# Reshaping a nanobody against a B30.2/SPRY protein

The target is a B30.2/SPRY domain-containing protein from the fish group Percomorphaceae, possibly just one domain of it. The binder is a nanobody, numbered sequentially along its chain rather than by an antibody scheme. All structures and binding changes here are a model's predictions, not experimental observations.

Target: MKLLSPGLESLHCKLEGLSLSGCLITEEGCTSLASALSSNPSHLRVLDLSFNHPGDSGMTLLSAGLKDPRWRLDTLRVEPAGVRWLRPGLRKYSCQLTIDANTVNTKLQLSDNNRKVTHVEEVQSYPDHPDRFDYWNQLLCRNGLTGRCYWEVEWRGNVIISMSYGRIGRKGGSNNCLFGGNDQSWRLSCSDHGPLYILHNNRYTSISSSSSSSVSNRAAVYVDCPAGTLSFYRVSSDTLIHLHTFNTTFTEPLYPGFRVDFGSSVFLC

Starting nanobody: QVQLVESGGGLVQAGGSLRLSCAASGFTLDSYVTYWYRQAPGKEREWVAAIFGGNGETEYADSVKGRFTISRDNAKNTVYLQMNSLKPEDTAVYYCYVDDSPSYWGQGTQVTVSA

Backbone model:
């Protein structure tokens, strides 16, 4: 929110529509946005804050601002709103993931109707395949995503949760084949007891660890391909803790992907 | 062959200092995230510190922030953990872990802090 406020305050801002849906905009973020709009009621006509948690104060400020005749905003979407609504709201975009067995590295074992991936010491007897990752302990899911999709996974140990173009490299140990190590993949790196972090185009973004007792080893991913947004969350009780949102242009279908390190597992929920 | 070798552990009095080393061979540490973890007897393994590839950004667990410093020497392909103001509760086996490498864990190095 702080990075957008100066642009909205500019006298020359011509942006008419802004969607921050599912971006974990908080009460502080909504206050900052309301202040920017009050300072310079720009060309903005549509603001989508759905799937956020603006709080009572944030809702009051935005509602009051919408009645202000100096604001050009005529469409404000805030529902679903509040932290308790974020996860149920995004679940209406749920999609089912199917692992592409032809991509699975031979150190990864599939179980539970191909919904659980475990790193094992014993090399699995998978047929050779041009699409199989042969160095990184990675796999891709089968169906390329082109719309809105929400999915959840549970993890144990150290894993990577990723969205990737299908043309990512498969053979060898270069960064061209590593989720997040190239411009074709976006990743969340997860651990049981350490920091989570983001990697894209080999650029790291650290995520502070949570001390909340309700935080679980469960991640949620929401992608809106036409809008160019990809959001990662960590599940906390019945709510989502926002970790990161990528804003970009997706030019190819996106495939969910996972890397599963030694002693680790992922379960597709 | 890819290897991670931890060293520098030992016995030290409370308030003292130790410097742990994690030397890597077979790959370069500056392209990866390197973690220090620790495990006290009868407890789960606990994350301590991380240093990120590229810019060398660092993160610390709350229990060690301000007392421990993680750093990387690219010429020696080694990550260090400088531990100052040590407390008895810092007693543990300390492990190096490198994300995105074939080697996940070393054998660890014992740190014992006496009262």
């Amino acid at each position: 929110m702080k990075l957008l406020s100066p642009g909205l305050e500019s006298l020359h801002c011509k942006l008419e529509g802004l969607s921050l849906s599912g971006c974990l905009i908080t009460e502080e973020g909504c206050t900052s946005l309301a202040s920017a709009l009050s300072s310079n009621p720009s060309h903005l006509r549509v603001l989508d804050l759905s799937f956020n948690h603006p709080g009572d104060s944030g809702m009051t400020l935005l509602s009051a601002g919408l009645k202000d005749p100096r604001w050009r905003l005529d469409t404000l979407r805030v529902e679903p709103a509040g932290v308790r609504w974020l996860r149920p709201g995004l679940r209406k975009y749920s999609c089912q993931l199917t692992i592409d067995a032809n991509t699975v590295n031979t150190k990864l074992q599939l179980s539970d109707n191909n919904r659980k991936v475990t790193h094992v010491e014993e090399v699995q007897s998978y047929p050779d395949h041009p699409d199989r990752f042969d160095y990184w302990n990675q796999l891709l899911c089968r169906n390329g995503l082109t719309g809105r999709c929400y999915w959840e996974v549970e993890w144990r140990g150290n894993v990577i949760i990723s969205m990737s173009y299908g043309r990512i490299g498969r053979k060898g140990g270069s960064n061209n084949c590593l989720f997040g190590g190239n411009d074709q993949s976006w990743r969340l790196s997860c651990s049981d007891h350490g920091p989570l972090y983001i990697l894209h185009n080999n650029r790291y973004t650290s995520i502070s660890s949570s001390s909340s007792s309700s935080v679980s080893n469960r991640a949620a991913v929401y992608v809106d391909c036409p809008a160019g947004t990809l959001s990662f969350y960590r599940v906390s009780s019945d709510t989502l803790i926002h970790l990161h949102t990528f804003n970009t242009t997706f030019t190819e279908p996106l495939y969910p992907g996972f890397r599963v390190d030694f002693g680790s597992s992922v379960f597709l929920c | 062959q890819v290897q991670l070798v931890e060293s520098g552990g030992g016995l030290v009095q409370a308030g003292g200092s130790l410097r742990l080393s994690c030397a890597a061979s077979g790959f370069t540490l500056d392209s990866y995230v390197t973690y220090w973890y620790r495990q006290a007897p009868g407890k789960e393994r606990e994350w301590v510190a991380a240093i990120f590839g590229g810019n060398g950004e660092t993160e610390y667990a709350d229990s060690v922030k301000g007392r421990f410093t993680i750093s990387r020497d690219n010429a020696k392909n080694t990550v260090y953990l400088q531990m100052n103001s040590l407390k008895p509760e810092d007693t543990a086996v300390y492990y190096c872990y490198v994300d995105d490498s074939p080697s996940y864990w070393g054998q660890g190095t014992q740190v014992t802090v006496s009262a």

The nanobody lies across several target strands and their adjoining loops. V33 in CDR1 and F52 in CDR2 rest against the target's Y197 and Y204, while the backbone of S31 hydrogen-bonds to Y204. Nearby, the binder's Y35 meets target P195, and framework W47 covers the loop from H193 to P195. E57 and E59 in CDR2 both hydrogen-bond to target S206.

CDR3 faces a charged patch. Its D99 and D100 form salt bridges with the target's R187 and R259. D99 also hydrogen-bonds to Y197 and sits near the like charge of D261, D100 leans on L178, and Y97 hydrogen-bonds to D261.

Each step is made on the best design so far, called the reference, and compared with it.

## Step 1: E59→Q

E59→Q is predicted to stabilize the complex and becomes part of the reference. The glutamate lay against target S206 and hydrogen-bonded to it, whereas the glutamine only grazes P195, S206 and I207. These lighter contacts do not explain the gain. Possibly a neutral amide is easier to accommodate beside this uncharged stretch than a carboxylate, which is costly to strip of water.

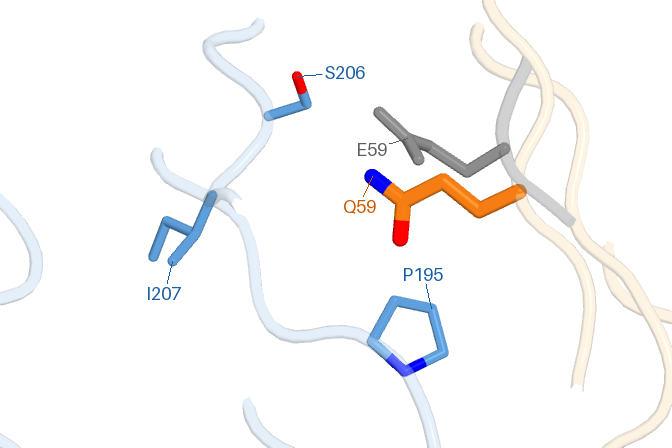
E59→Q beside target P195, S206 and I207, with the old side chain in gray, the new one in orange and target residues in blue. Each close-up shows one of several predicted models, with close polar atoms joined by dashes; the text counts only contacts that most of the models share.

## Step 2: S31→K/F52→Y

The predicted effect of S31→K/F52→Y is positive, and both changes are kept. Residue 31 reaches target Y204 through its backbone, so that hydrogen bond survives. Y52 meets Y197, Y204 and S206 just as the phenylalanine did. With the same contacts before and after, neither the source of the gain nor the change responsible is clear.

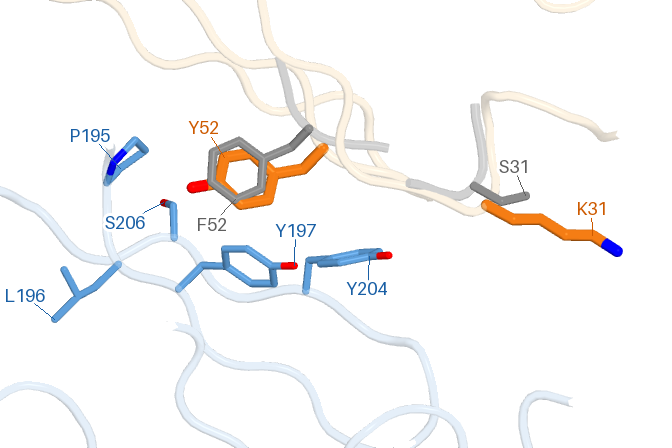
F52→Y and S31→K with target P195, L196, Y197, Y204 and S206.

## Step 3: Y97→N

Y97→N is far inferior by the score and is discarded. In the reference, this CDR3 tyrosine only brushes target D261, yet with asparagine the model cannot place the nanobody reliably. So light a contact hardly accounts for that; the ring may help support the loop carrying D99 and D100.

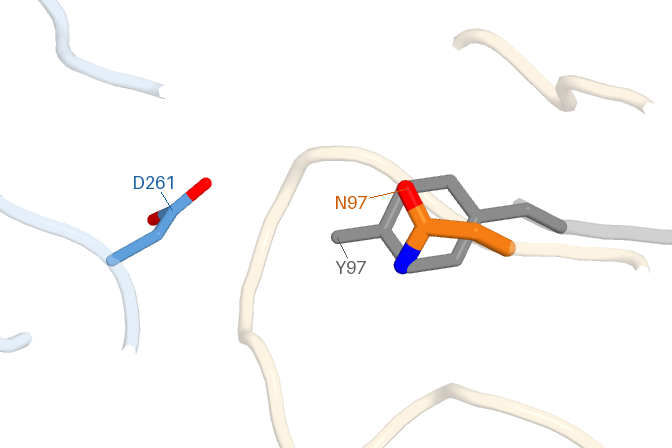
Y97→N with target D261.

## Step 4: P102→L

P102→L is predicted to destabilize the complex strongly, so proline stays. It just skims target Y135, and leucine finds no lasting partner. The consequences appear elsewhere in CDR3: S101 gains contact with target W136, but D99 loses its salt bridge to R259 and D100 leaves L178. Proline restricts the backbone, which probably helps present the aspartates to the target.

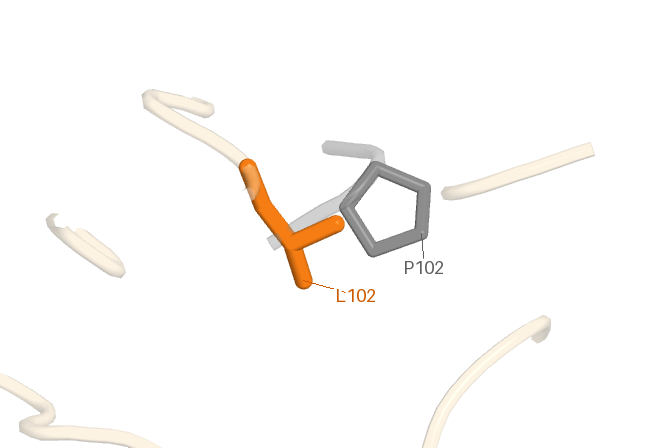
P102→L, with the old binder laid onto the new pose and no target residue near enough to be drawn.

## Step 5: V33→S/Y35→F/Y52→F/D100→N

For V33→S/Y35→F/Y52→F/D100→N the predicted effect is strongly negative, and the reference stands. S33 scarcely reaches the target tyrosines that valine covered. N100 gives up the salt bridges and the L178 contact, merely brushing W136 and R259. F52 keeps its partners, and F35 adds Y197 to P195.

The pose shifts, giving hydrogen bonds from binder S101 to N137 and from S103 to D261, and relieving the like-charge encounter between D99 and D261. None of this compensates. Lost bulk at 33 and lost charge at 100 are plausible culprits, though neither is isolated here.

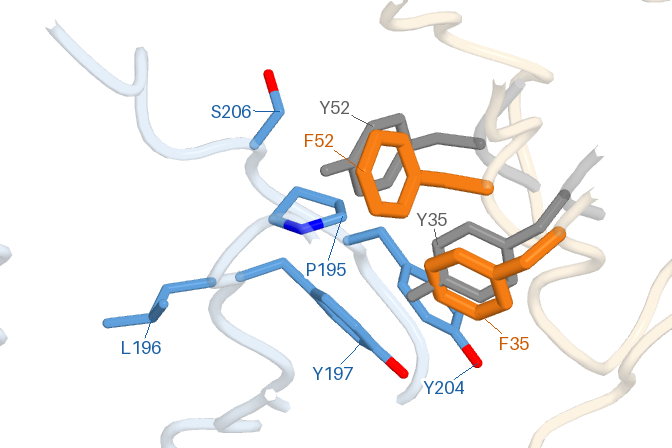
Y52→F and Y35→F with target P195, L196, Y197, Y204 and S206.

## Step 6: Y52→N/Q59→E

Y52→N/Q59→E scores as far inferior and is dropped. In the reference, Y52 lies against target Y197, Y204 and S206, and Q59 is now modelled against P195, with a hydrogen bond to the backbone of I207. The variant has no dependable pose to compare. Losing the ring and restoring the charge could both contribute.

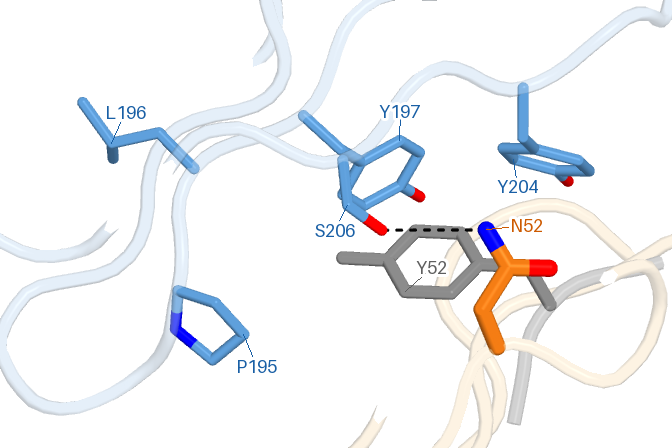
Y52→N with target P195, L196, Y197, Y204 and S206.

## Step 7: S103→I

S103→I leaves predicted stability essentially unchanged and is not adopted. Neither side chain engages the target consistently, so the added hydrophobic surface at this CDR3 position apparently has nothing to bury itself against.

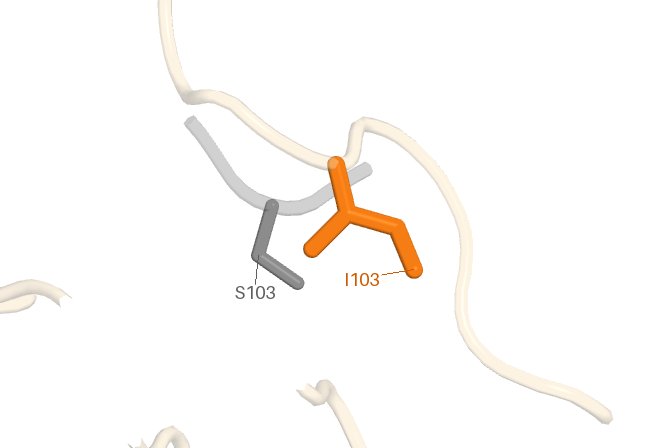
S103→I, with no target residue within drawing range.

## Step 8: D100→G

D100→G is predicted to destabilize the complex greatly and is rejected. The aspartate lay against target L178 and paired with R187 and R259; glycine retains only a faint touch on R259. As a lone change, this points to the importance of that side chain, probably for its charge, although glycine may also loosen the loop.

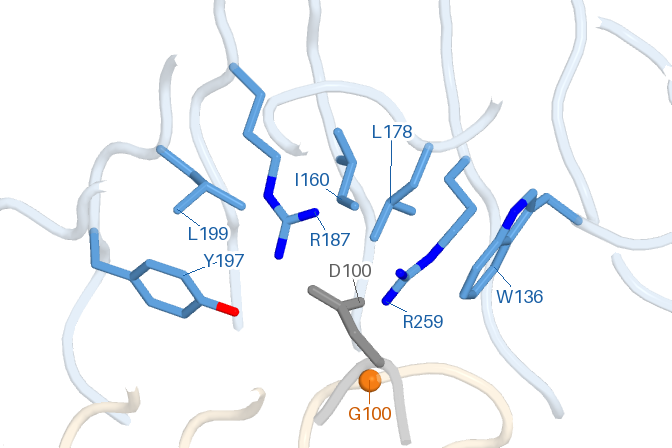
D100→G amid target W136, I160, L178, R187, Y197, L199 and R259.

## Step 9: Y97→S/D100→P

The predicted effect of Y97→S/D100→P is strongly negative, and neither change is retained. S97 loses the tyrosine's slight contact with target D261. P100 still lies against L178 but cannot form salt bridges. This fits the idea that nonpolar contact alone is insufficient at 100, although the missing ring at 97 could also explain the loss.

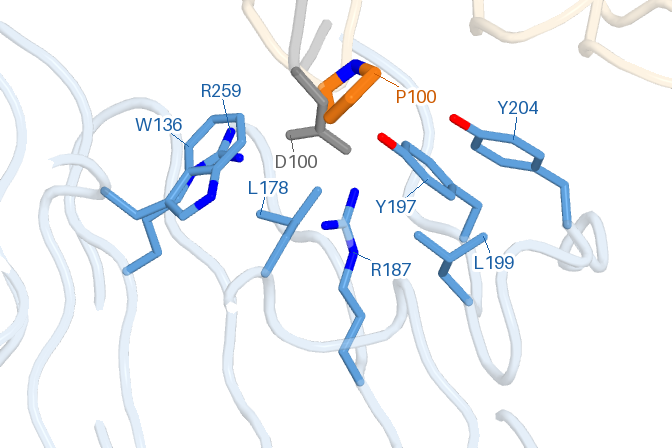
D100→P amid target W136, L178, R187, Y197, L199, Y204 and R259.

## Step 10: E57→Q/Q59→E

E57→Q/Q59→E is inferior by the score, leaving the reference as it was. Q57 preserves the hydrogen bond to target S206. E59 stays against P195 but loses the bond to the I207 backbone. An amide can donate a hydrogen bond and a carboxylate cannot, which may matter here. The result agrees with step 1, though a cost at 57 cannot be excluded.

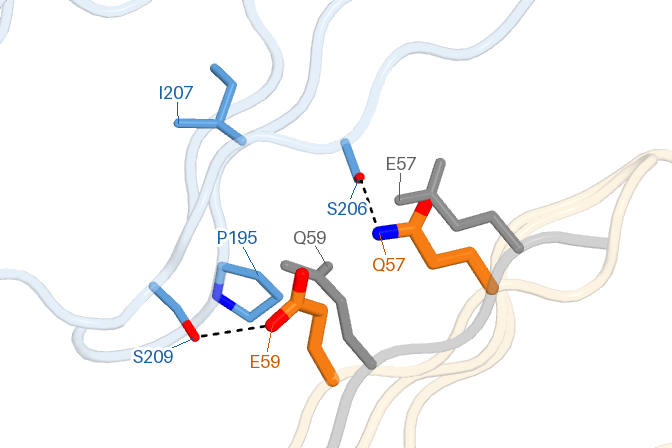
Q59→E and E57→Q beside target P195, S206, I207 and S209.

## Step 11: G53→P

G53→P is predicted to stabilize the complex and joins the reference. Glycine hardly reached target Y204, while the proline ring sits against it. Proline stacks well on aromatic rings and may also stiffen CDR2. Farther away, binder Y97 gains contact with N158 and recovers its hydrogen bond to D261, suggesting that the whole nanobody seats a little better.

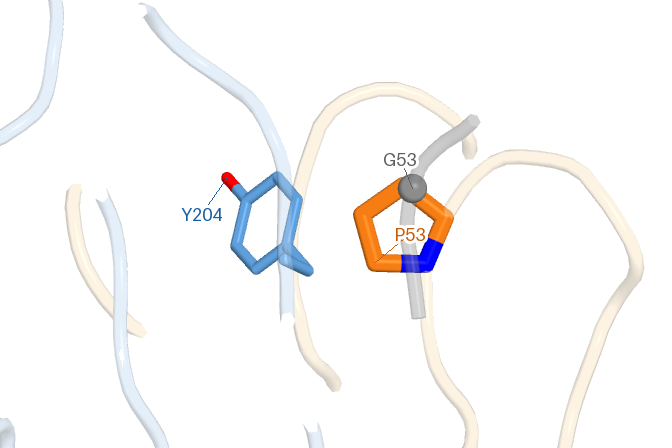
G53→P next to target Y204.

## Step 12: Y52→K

With Y52→K the predicted effect is sharply negative, so tyrosine remains. Lysine holds none of the ring's contacts with target Y197, Y204 and S206, and Q59 loses its bond to the I207 backbone. A new salt bridge from framework E44 to target R156 does not make up for this. A flexible, charged chain seems a poor substitute for a flat ring on this surface.

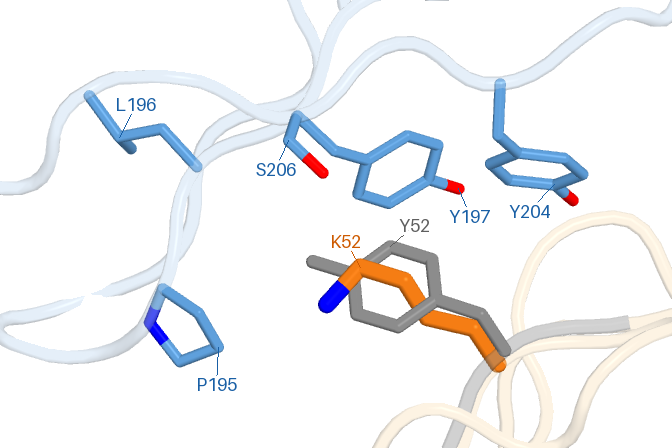
Y52→K with target P195, L196, Y197, Y204 and S206.

## Step 13: Y52→S

Y52→S is inferior by the score and is set aside. Serine makes only glancing contact with target Y197, and the backbone bond from K31 to Y204 disappears. The penalty is smaller than with lysine, perhaps because serine removes the ring without adding bulk and charge of its own. Both results suggest that the ring helps hold neighboring contacts in place.

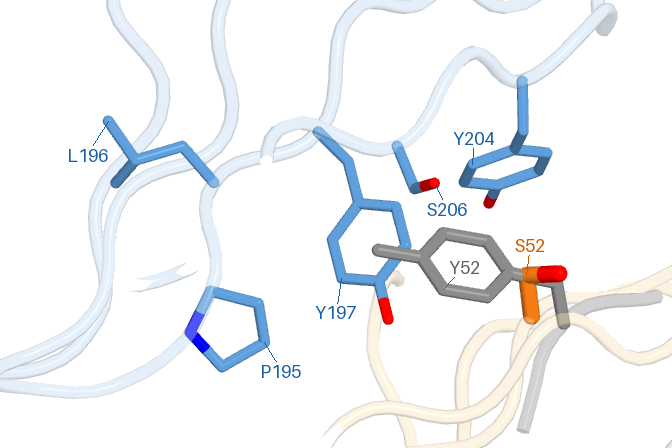
Y52→S with target P195, L196, Y197, Y204 and S206.

## Step 14: L29→I/K31→I/Y52→F/P53→G

L29→I/K31→I/Y52→F/P53→G is predicted to destabilize the complex and is not carried forward. Residue 29 stays clear of the interface, I31 keeps the backbone bond to target Y204, and F52 keeps the ring's contacts. The visible loss is at 53, where glycine falls away from Y204. That reverses step 11 and is a likely contributor, though the other changes may share the cost.

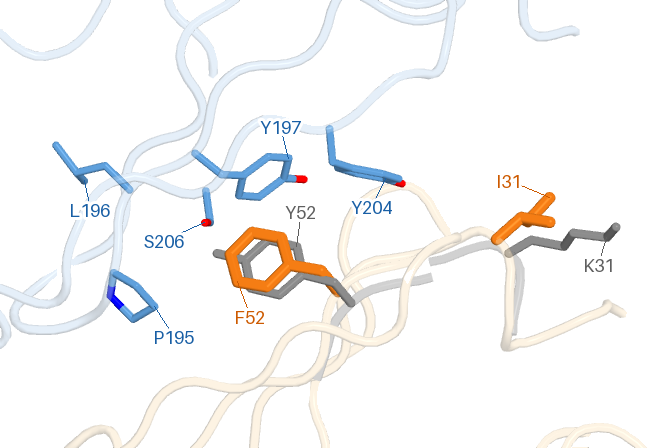
Y52→F and K31→I with target P195, L196, Y197, Y204 and S206.

## Step 15: V33→M/Y35→F/S103→L/Y104→M

V33→M/Y35→F/S103→L/Y104→M is superior by the score and becomes the reference. M33 lies against target Y197 and Y204 as valine did, and F35 reaches Y197 as well as P195. L103, like serine, has no persistent partner. M104 gives up the tyrosine's contact with D261 and only skirts R259.

A snugger nonpolar fit around Y197 is a reasonable reading, but no single change can be credited. Y35→F also appeared in step 5, with different companions and the opposite result.

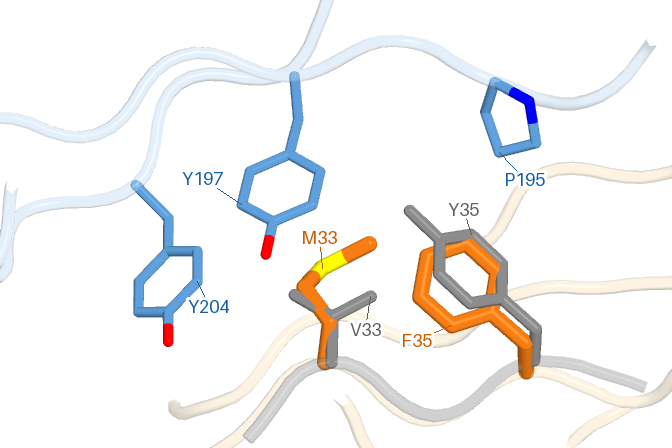
V33→M and Y35→F against target P195, Y197 and Y204.

## The final design

The design from step 15 is the best overall. It carries S31→K/V33→M/Y35→F/F52→Y/G53→P/E59→Q/S103→L/Y104→M and is predicted to form a much more stable complex than the start. Its interface is modelled with confidence and includes a hydrogen bond from framework D62 to target S212.

Final nanobody: QVQLVESGGGLVQAGGSLRLSCAASGFTLDKYMTFWYRQAPGKEREWVAAIYPGNGETQYADSVKGRFTISRDNAKNTVYLQMNSLKPEDTAVYYCYVDDSPLMWGQGTQVTVSA

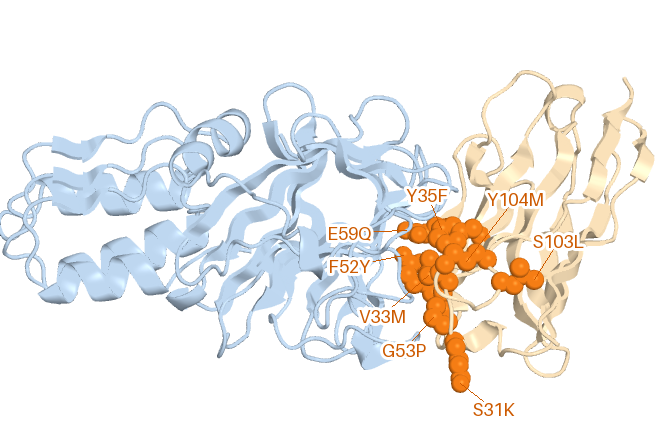
The whole final complex, with the target in pale blue, the binder in pale orange and the side chains that differ from the start as orange spheres.

## What this target wants

The predictions favor covering the target's P195, Y197 and Y204 with rings and nonpolar side chains. On the binder, that means an aromatic residue at 52 and proline at 53, supported in the best design by M33, F35 and W47. Along target S206 and I207 they favor polar partners, with neutral glutamine preferred to glutamate at binder position 59 and E57 bonding to S206. Position 31 contributes through its backbone.

At the target's R187 and R259, the predictions favor an acidic CDR3 in a well-held loop. D99 and D100 supply the charge, while Y97 and P102 seem to matter more than their direct contacts suggest.

The changes to avoid are a small or charged residue at 52, loss of the aspartate at 100, a small polar residue at 97 and leucine in place of proline at 102. Hydrophobic bulk at 103 alone brings no predicted benefit.